# Nanobody mutations against a Brassica NYN domain-containing protein

Target sequence: MDPIGISRTLKDLGSKKSVTSVCVMLDTDDIPIPEPNEIQEKVRIHLRQEGYHGMVSTKAFYSDKNQFSDKQAEEYCNYGMKPILLRGDRGSRIRMMLVDMVFWVEARSNEPVYVLVISKDENLEKDAMFSTVRQLLGEHRDFHLTVAQPDTILGFPS

Starting nanobody, numbered sequentially: QVKLEESGGGSVQTGGSLRLTCAASGRTSSSFIMGWFRQAPGKEREFVSGILSTGEVLGYADSVKGRFTISRDNAKNTVDLQMNSLKPEDTAIYYCAAVALGRKDSGGRGGSYWGQGTQVTVSS

The predicted pose of the binder on its target:
């Protein structure tokens, strides 16, 4: 029996089981705006498959180039999801998502938290500020973040 | 408990300069992000600039790039916003904000904090 292998497995399970709050950040750049019932259903399935537990908060970030209609924004709110308009160039919008994320994370004190970022932007994780904030949060608290493609979570046809 | 106190607001003519300062007190050794937001009359509050505890600038709003400079002094736990080439569109209440990190394994509390705001008015 490999005690190192067992230890890593227990660490992974313990980390997921200790999560008390989950934030889902949907970046709608370059994707069709999803129906909120589909988001709720498919995100919950994904989170259960990954063993994440806790209250789920969902935020949908959009821009001038992919605006929500008033009806779409109302439907999101009716499902308890928060549509958030971000202005400026892509770099500025990434920074605002990071600011929003950090405020959400720190409102939960010392509790373990998980952030799932759903984004088509293949360069998001390479962004220097994104990487720096992710690293610093992980160094200072029990924080786990993954970035997933919309196709993986929501199943958009190609 | 983190308390934020803004100073340096006031009235200036177009083209003028102001320097805002925000001093954090309390459990300030763990301030991860400090920064500035502003709210013009009848508009939503917007991000102006932020800076990490590492001294790395988080960013600037497009409308202020090249004119505003953020800096921080971790020893004094202050953040400054140097505002040059001011325009009437910069007229707003400027709010200091800070995010203090919780500590792993110690039960220390994090949180987000806001100042009460300082008025900046830029006349023609």
């Amino acid at each position: 029996m490999d005690p190192i292998g067992i230890s890593r497995t227990l660490k992974d399970l313990g980390s997921k089981k200790s999560v008390t709050s989950v934030c889902v950040m949907l970046d709608t750049d370059d994707i069709p705006i999803p129906e909120p019932n589909e988001i709720q259903e498919k995100v919950r399935i994904h989170l259960r498959q990954e063993g994440y537990h806790g209250m789920v908060s969902t935020k949908a970030f959009y821009s001038d180039k992919n605006q929500f209609s008033d009806k779409q924004a109302e439907e999101y709110c009716n499902y308890g999801m928060k549509p958030i308009l971000l202005r400026g160039d892509r770099g500025s919008r990434i920074r605002m998502m990071l600011v929003d994320m950090v405020f959400w994370v720190e409102a939960r004190s010392n509790e373990p938290v998980y952030v799932l970022v759903i984004s088509k932007d293949e360069n998001l994780e390479k962004d220097a500020m994104f990487s720096t904030v992710r690293q610093l949060l992980g160094e200072h608290r029990d924080f786990h973040l993954t970035v997933a493609q919309p196709d993986t979570i929501l199943g958009f046809p190609s | 408990q983190v308390k934020l106190e803004e100073s340096g607001g006031g009235s200036v003519q177009t083209g003028g300069s102001l320097r805002l300062t925000c001093a954090a007190s309390g459990r300030t050794s763990s301030s991860f992000i400090m920064g500035w937001f502003r709210q013009a009359p009848g508009k939503e509050r917007e991000f102006v600039s932020g800076i990490l505890s590492t001294g790395e600038v988080l960013g600037y709003a497009d409308s202020v790039k090249g004119r505003f400079t953020i800096s921080r002094d971790n020893a004094k736990n202050t953040v400054d916003l140097q505002m040059n080439s001011l325009k009437p569109e910069d007229t707003a209440i400027y709010y200091c904000a800070a995010v203090a990190l919780g500590r792993k394994d110690s039960g220390g509390r994090g949180g987000s904090y806001w100042g009460q705001g300082t008025q900046v008015t830029v006349s023609s």

All structures and binding effects here are computed estimates that only experiments could confirm.

1. Ser30Gly, Phe32Val and Ile33Phe alter the binder's CDR1. Ser30 has no stable contact, Phe32 lies against target Val102, Val133, Leu136 and Leu137, and Ile33 meets target Val102. The mutations seem to enhance predicted affinity greatly, and this design becomes the parent, the basis for further mutation. Val32 now meets target His140, Phe33 reaches target Phe103, and binder Leu52 gains target Leu136. Moving the aromatic ring may seat the loop better on the target's hydrophobic helices, though no mutation is isolated.

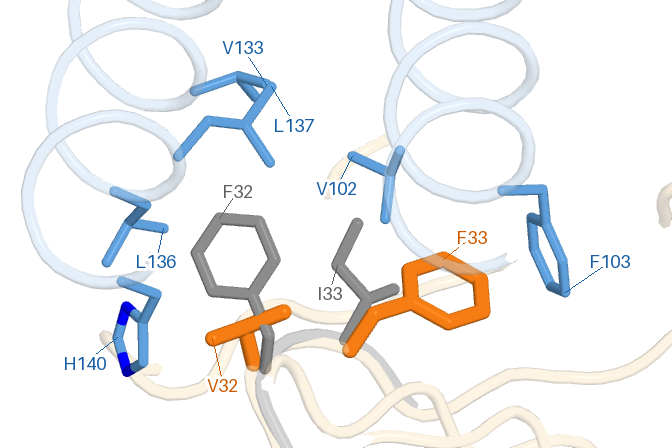
Phe32Val and Ile33Phe near target Val102, Phe103, Leu136 and His140, with old side chains gray, new ones orange and target residues blue. Only one of the repeated predictions is pictured each time, with dashes for its possible hydrogen bonds; the discussion ignores those that don't recur across predictions.

2. Leu52Phe changes a CDR2 contact with target Leu136, and Gly102Ala a CDR3 residue that grazes target His140 and Arg141. Predicted affinity falls far below the parent's. No reliable binding arrangement emerges, so any reason is tentative, but a rigid ring may not fit where leucine does.

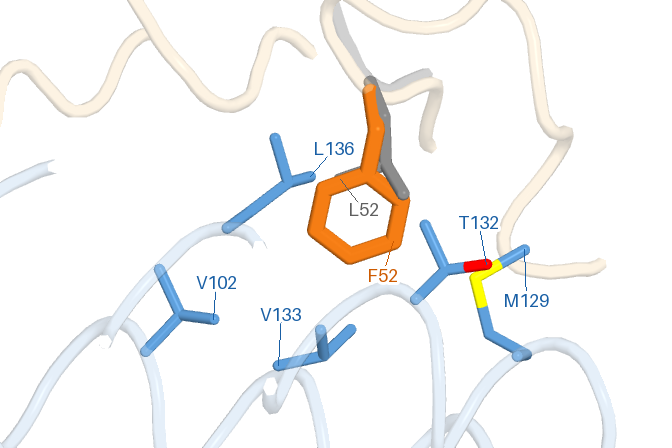
Leu52Phe near target Met129, Thr132, Val133 and Leu136.

3. Gly102Pro and Gly107Pro replace CDR3 glycines, the first grazing target His140 and Arg141, the second without lasting contact. If both were made, binding would probably be improved, so both carry forward. The prolines themselves hardly touch the target. Binder Leu101 gains a backbone hydrogen bond to target His140, while binder Lys104 loses one and meets target Glu139. Proline restricts the backbone and may hold the loop in a useful shape.

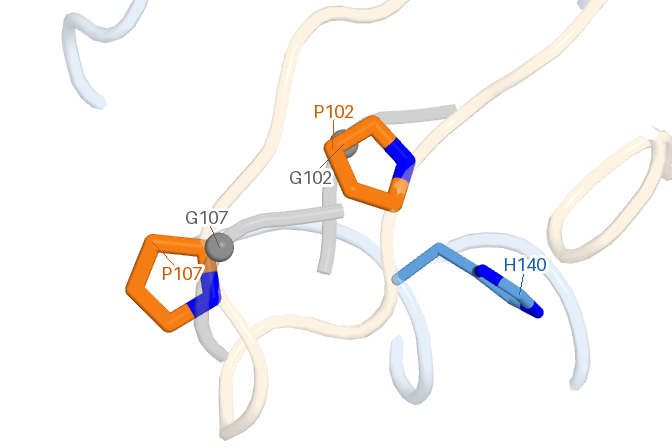
Gly102Pro and Gly107Pro with target His140.

4. Leu52Ser changes the binder's contact with target Leu136, and Ser112Val a CDR3 residue whose backbone hydrogen-bonds to target Glu106. The complex is likely far looser than with the parent, and cannot be modelled with confidence. Serine offers little to a hydrophobic partner, and valine puts a nonpolar branch near a carboxylate; either could be responsible.

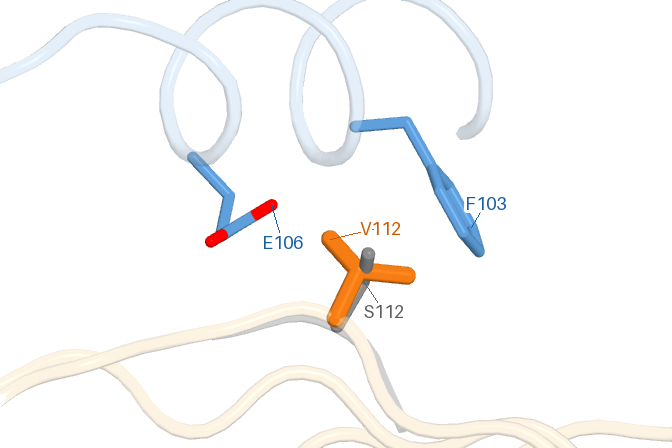
Ser112Val laid onto the parent's pose, beside target Phe103 and Glu106.

5. Pro102Tyr and Gly110Glu replace CDR3 residues that only brush target His140 and Glu106, respectively. Taken together, they appear to disfavor predicted binding strongly. Tyr102 makes a backbone hydrogen bond to target Glu106 and meets target Asn110 and Arg141, while Glu110 touches target Ser109. However, binder Val32 loses target His140, and binder Leu101 loses its hydrogen bond there. The new contacts seem to come at the expense of more useful ones.

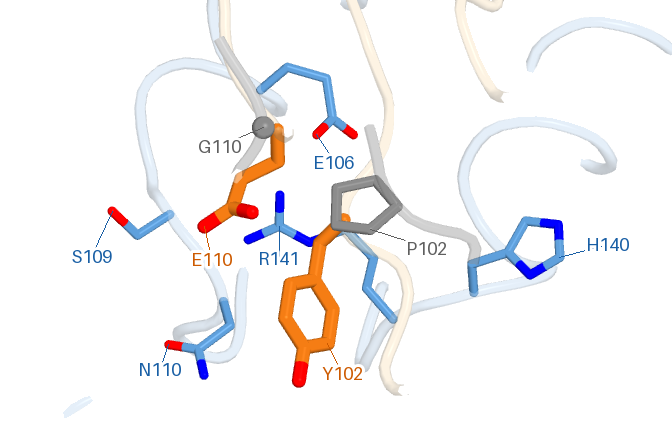
Pro102Tyr and Gly110Glu near target Glu106, Ser109, Asn110, His140 and Arg141.

6. The binder receives Ala97Pro, Leu101His and Ser112Trp. Ala97 grazes target Phe103, Leu101 contacts target Glu106 and His140, and Ser112 hydrogen-bonds to Glu106. Predicted affinity comes out behind the parent's. Trp112 lies against target Phe103 and Glu106, but His101 exchanges its partners for target Ser109, and binder Lys65 loses its salt bridge to target Asp89. These scattered changes suggest that bulk at 112 or polarity at 101 unsettles the fit.

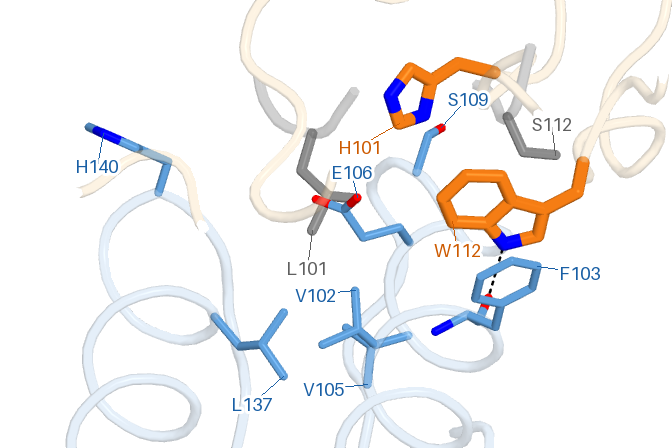
Ser112Trp and Leu101His near target Phe103, Glu106, Ser109 and His140.

7. Next come Ser31Ile, Glu56Asp and Leu101Ile. Binder Ser31 has no persistent partner, Glu56 hydrogen-bonds to target Thr132, and Leu101 sits between target Glu106 and His140. The set seems to enhance predicted affinity and forms the new parent. Ile31 remains out of contact, and Asp56 meets target Met129 instead. Ile101 keeps the backbone bond to His140 and adds target Val105, so its branched shape may fill this site better, though credit is shared.

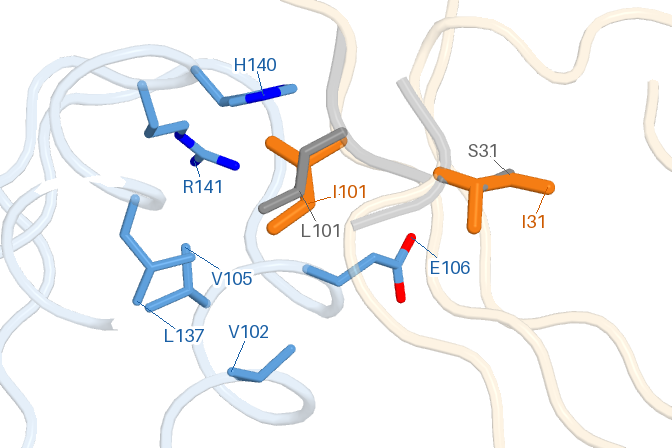
Leu101Ile and Ser31Ile with target Val105, Glu106 and His140.

8. This design combines Val57Ile, Arg103Gln and Gly110Leu. Binder Val57 and Gly110 graze target Met129 and Glu106, respectively, while Arg103 forms a salt bridge with target Glu139 and rests against His140. Predicted affinity is sharply decreased relative to the parent. The binder shifts: Gln103 loses contact, and Leu110 occupies the patch of target Val102, Val133, Leu136 and Leu137. Binder Leu52 leaves Leu136, and Ile101 loses its bond to His140. Leu110 may be competing with the existing interface, compounding the loss of the charge pair.

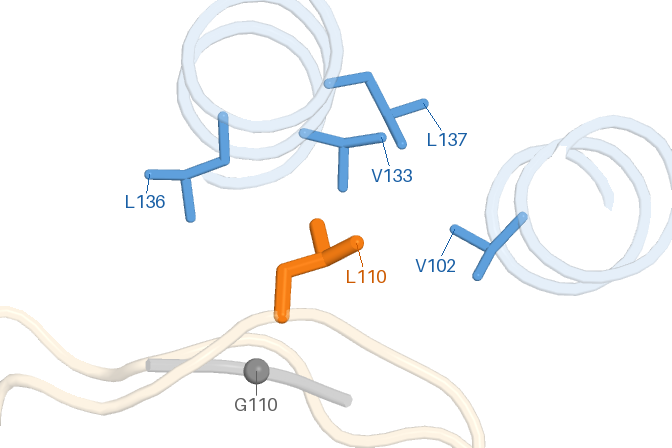
Gly110Leu with the parent laid onto the new pose, near target Val102, Val133, Leu136 and Leu137.

9. Thr54Tyr, Ile101Met and Ser112Asp alter binder contacts with target Thr132, the Val105/Glu106/His140 site and Glu106, respectively. If these were made, binding would probably be severely compromised. Tyr54 adds target Leu136 and a hydrogen bond to Glu139, and Met101 reaches target Val102 and Leu137. Asp112, however, places a negative charge close to Glu106, where serine donated a hydrogen bond. Repulsion plausibly outweighs the extra packing.

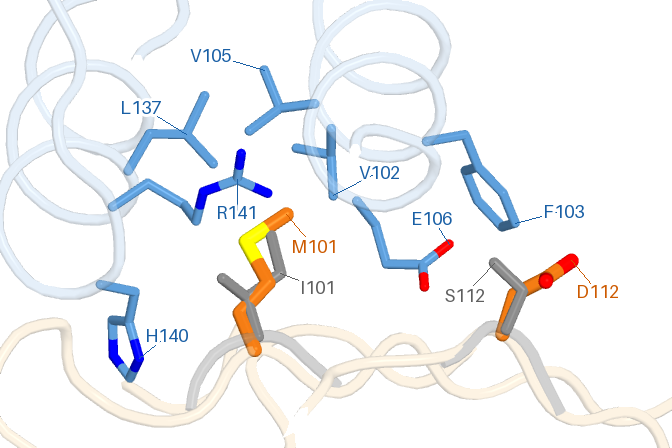
Ile101Met and Ser112Asp near target Val102, Phe103, Glu106, Leu137 and His140.

10. Phe33Ala changes the binder residue lying against target Val99 and Phe103, and Pro102Phe the one skimming target His140. The complex is likely much looser than with the parent, with no dependable pose. Alanine probably leaves hydrophobic surface uncovered, and losing the proline may relax CDR3.

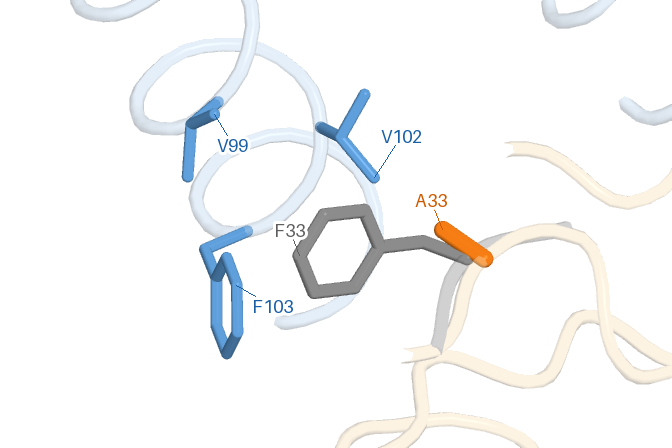
Phe33Ala laid onto the parent's pose, beside target Val99, Val102 and Phe103.

11. Gly30Arg and Pro102Ser replace binder residues at the fringe of target His140. As a pair, they appear to disfavor predicted binding. Arg30 finds no stable partner, and Ser102 stays peripheral. Binder Ile101 loses its bond to His140, and binder Arg103 its salt bridge to target Glu139, consistent with Pro102 positioning its neighbors.

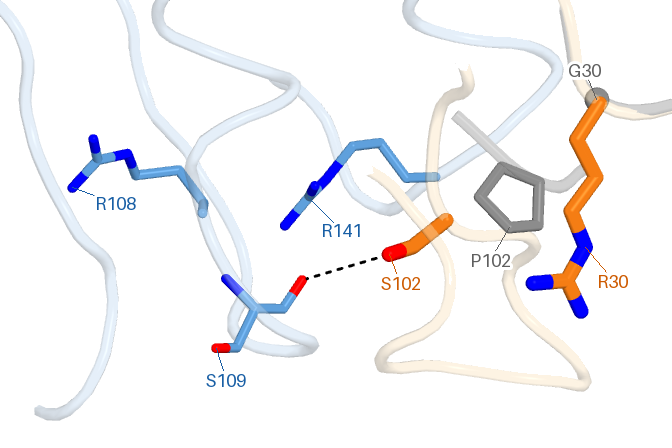
Pro102Ser and Gly30Arg with the parent laid onto the new pose, near target Arg108, Ser109 and Arg141.

12. The mutations are Phe33Ile, Asp56Leu and Gly111Asp. Binder Phe33 covers target Val99 and Phe103, Asp56 touches target Met129, and the Gly111 backbone bonds to target Glu106. Predicted affinity comes out far behind the parent's, and no convincing complex forms. Ile33 did allow a pose in the starting design, so losing the ring may be only part of the cause; Asp111 could also repel Glu106.

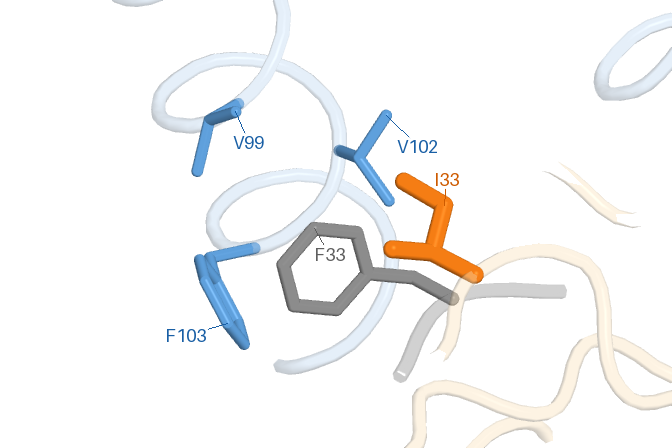
Phe33Ile beside target Val99, Val102 and Phe103.

13. Gly30Glu, Phe33Met and Gly59Arg are combined. The binder glycines graze target His140 and Arg95, respectively, and Phe33 contacts target Val99 and Phe103. The combination seems to diminish predicted affinity greatly. Met33 keeps Phe103 but loses Val99, Arg59 meets target Arg95 and Met96, and binder Arg103 loses its salt bridge. A flexible chain may replace the ring poorly, and adjacent arginines may repel.

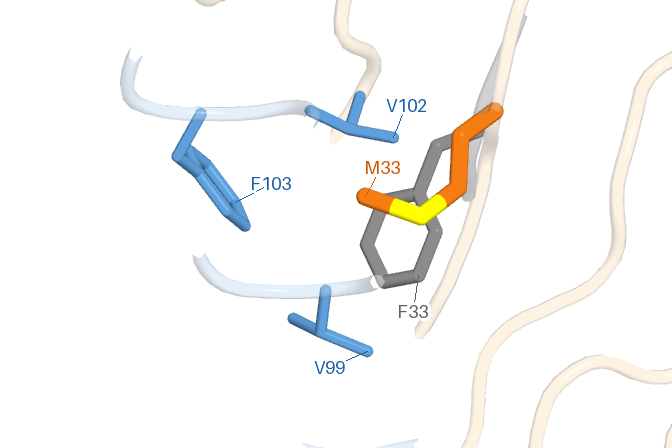
Phe33Met beside target Val99, Val102 and Phe103.

14. Ile101Val and Arg103Lys are conservative CDR3 mutations, at residues that share target His140 and also reach Val105 and Glu106 (Ile101) or Glu139 (Arg103). Predicted affinity is decreased relative to the parent. Val101 retains only His140, without the backbone bond, and Lys103 forms no salt bridge. Reach and shape appear to matter beyond hydrophobicity and charge.

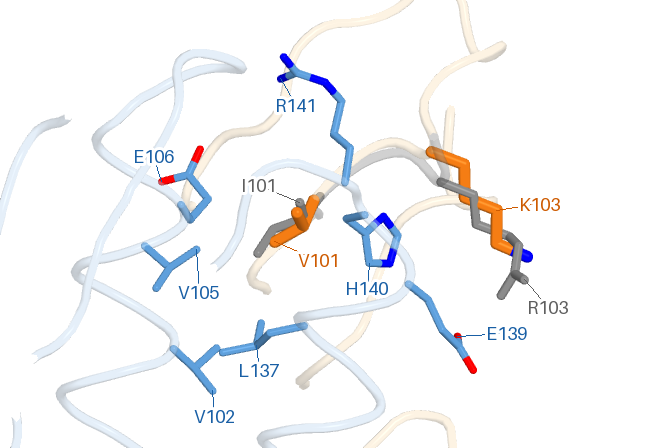
Ile101Val and Arg103Lys near target Val105, Glu106, Glu139 and His140.

15. Ala100Ser, Ile101Leu and Ser112Thr all border target Glu106: binder Ala100 grazes it, Ile101 spans it, Val105 and His140, and Ser112 hydrogen-bonds to it. If these were made, binding would probably be about unchanged, and the parent is kept. Leu101 loses Val105 but keeps the His140 bond. Thr112 still bonds to Glu106 and adds target Phe103. Preserving the hydroxyl and the aliphatic bulk likely explains the tolerance.

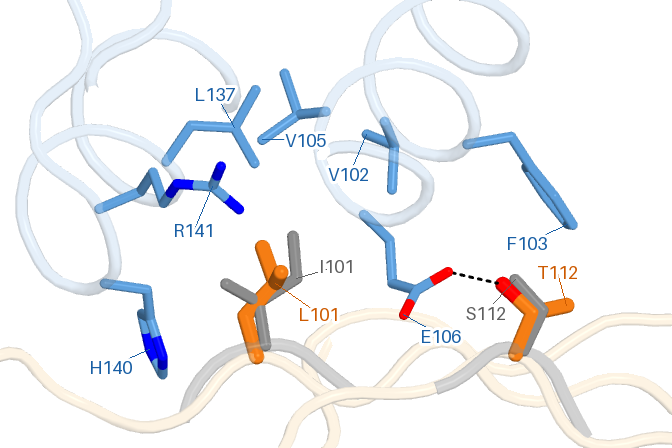
Ile101Leu and Ser112Thr near target Phe103, Val105, Glu106 and His140.

16. Leu52Asp changes the binder's partner for target Leu136, while Gly110Glu and Ser112Ala change residues that brush and hydrogen-bond to target Glu106, respectively. The complex is likely far looser than with the parent, and its geometry is unresolved. A charge against leucine, an acid near Glu106 and a missing hydroxyl are all plausible causes.

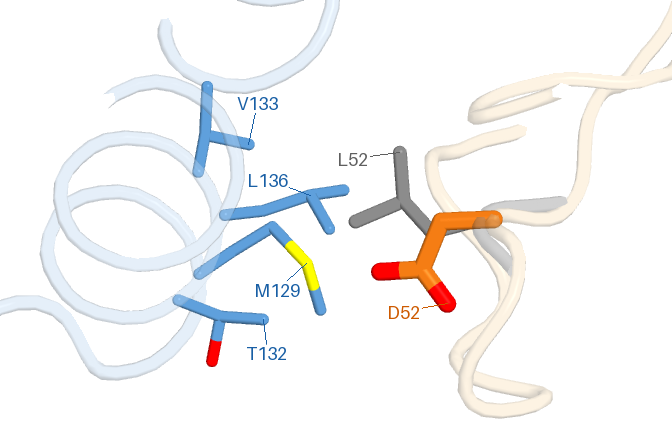
Leu52Asp laid onto the parent's pose, near target Met129, Thr132, Val133 and Leu136.

17. Thr54Asn, Asp56Phe and Gly111Met alter binder residues touching target Thr132, Met129 and Glu106, respectively. Taken together, they appear to disfavor predicted binding. Asn54 largely withdraws from Thr132, Phe56 covers both Met129 and Thr132, and Met111 keeps the backbone bond. Binder Ser112 loses its bond to Glu106, and binder Phe33 loses target Val99. The added bulk may disturb both, but the contacts do not single out a cause.

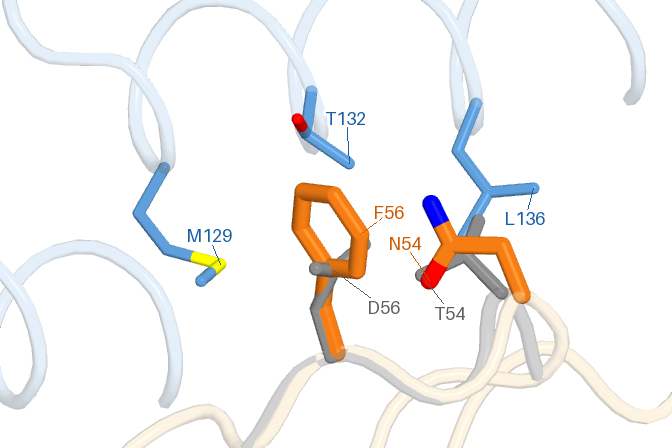
Asp56Phe and Thr54Asn near target Met129, Thr132 and Leu136.

18. Leu58Phe changes a CDR2 residue nestled against target Leu98, Val99 and Met129, and Gly110Asp the binder glycine skirting target Glu106. Predicted affinity comes out far behind the parent's. Phe58 spreads to target Arg95, Val102 and Val133, and Asp110 forms a salt bridge with target Arg141, yet binder Phe33 loses target Val99. The contacts explain this poorly, although every design replacing Gly110 fares much worse, hinting that the loop needs glycine there.

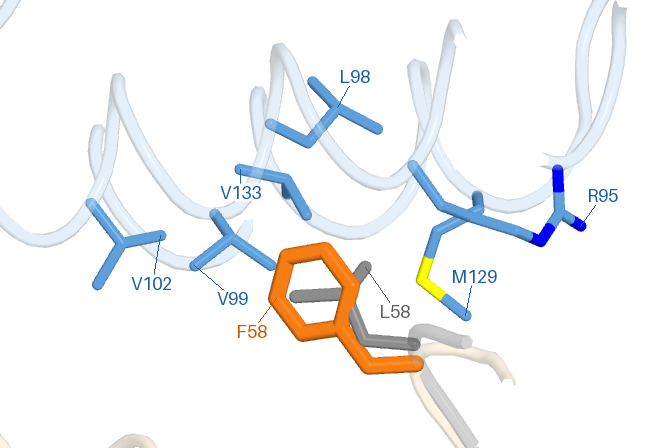
Leu58Phe near target Arg95, Leu98, Val99, Val102, Met129 and Val133.

Design 7 is the best overall, with a confidently modelled interface and predicted binding far better than the start's. It carries Ser30Gly, Ser31Ile, Phe32Val, Ile33Phe, Glu56Asp, Leu101Ile, Gly102Pro and Gly107Pro.

Final sequence: QVKLEESGGGSVQTGGSLRLTCAASGRTSGIVFMGWFRQAPGKEREFVSGILSTGDVLGYADSVKGRFTISRDNAKNTVDLQMNSLKPEDTAIYYCAAVAIPRKDSPGRGGSYWGQGTQVTVSS

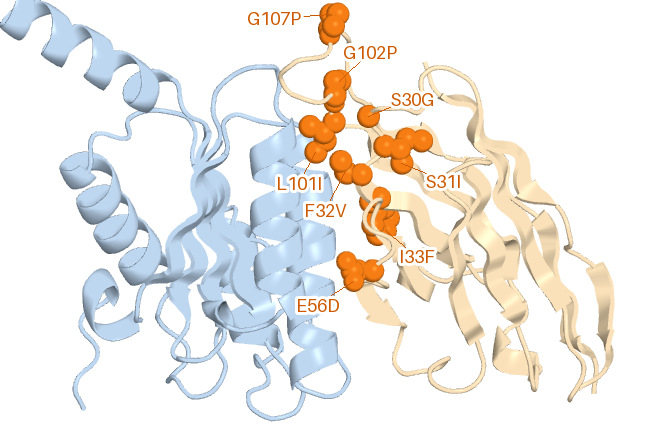
The whole final complex, with the target pale blue, the binder pale orange and side chains that differ from the start as orange spheres.

The predictions favor closely fitted hydrophobic cover for the target's helices: binder Phe33 against target Val99 and Phe103, Leu52 against Leu136, and Leu58 against Leu98, Val99 and Met129. The binder's framework contributes throughout the final model, with Phe37 and Trp114 on target Phe103, Phe47 on Met96 and Val99, and Lys65 paired with Asp89.

In CDR3, they favor isoleucine or leucine at 101 beside target His140, arginine at 103 for target Glu139, and serine or threonine at 112 for target Glu106. Prolines at 102 and 107 and glycines at 110 and 111 seem to support the loop's shape.

They disfavor acids near target Glu106, losing the ring at binder position 33, replacing Leu52, and bulk that gains contacts by displacing existing ones. Because mutations come in groups, each preference remains an inference.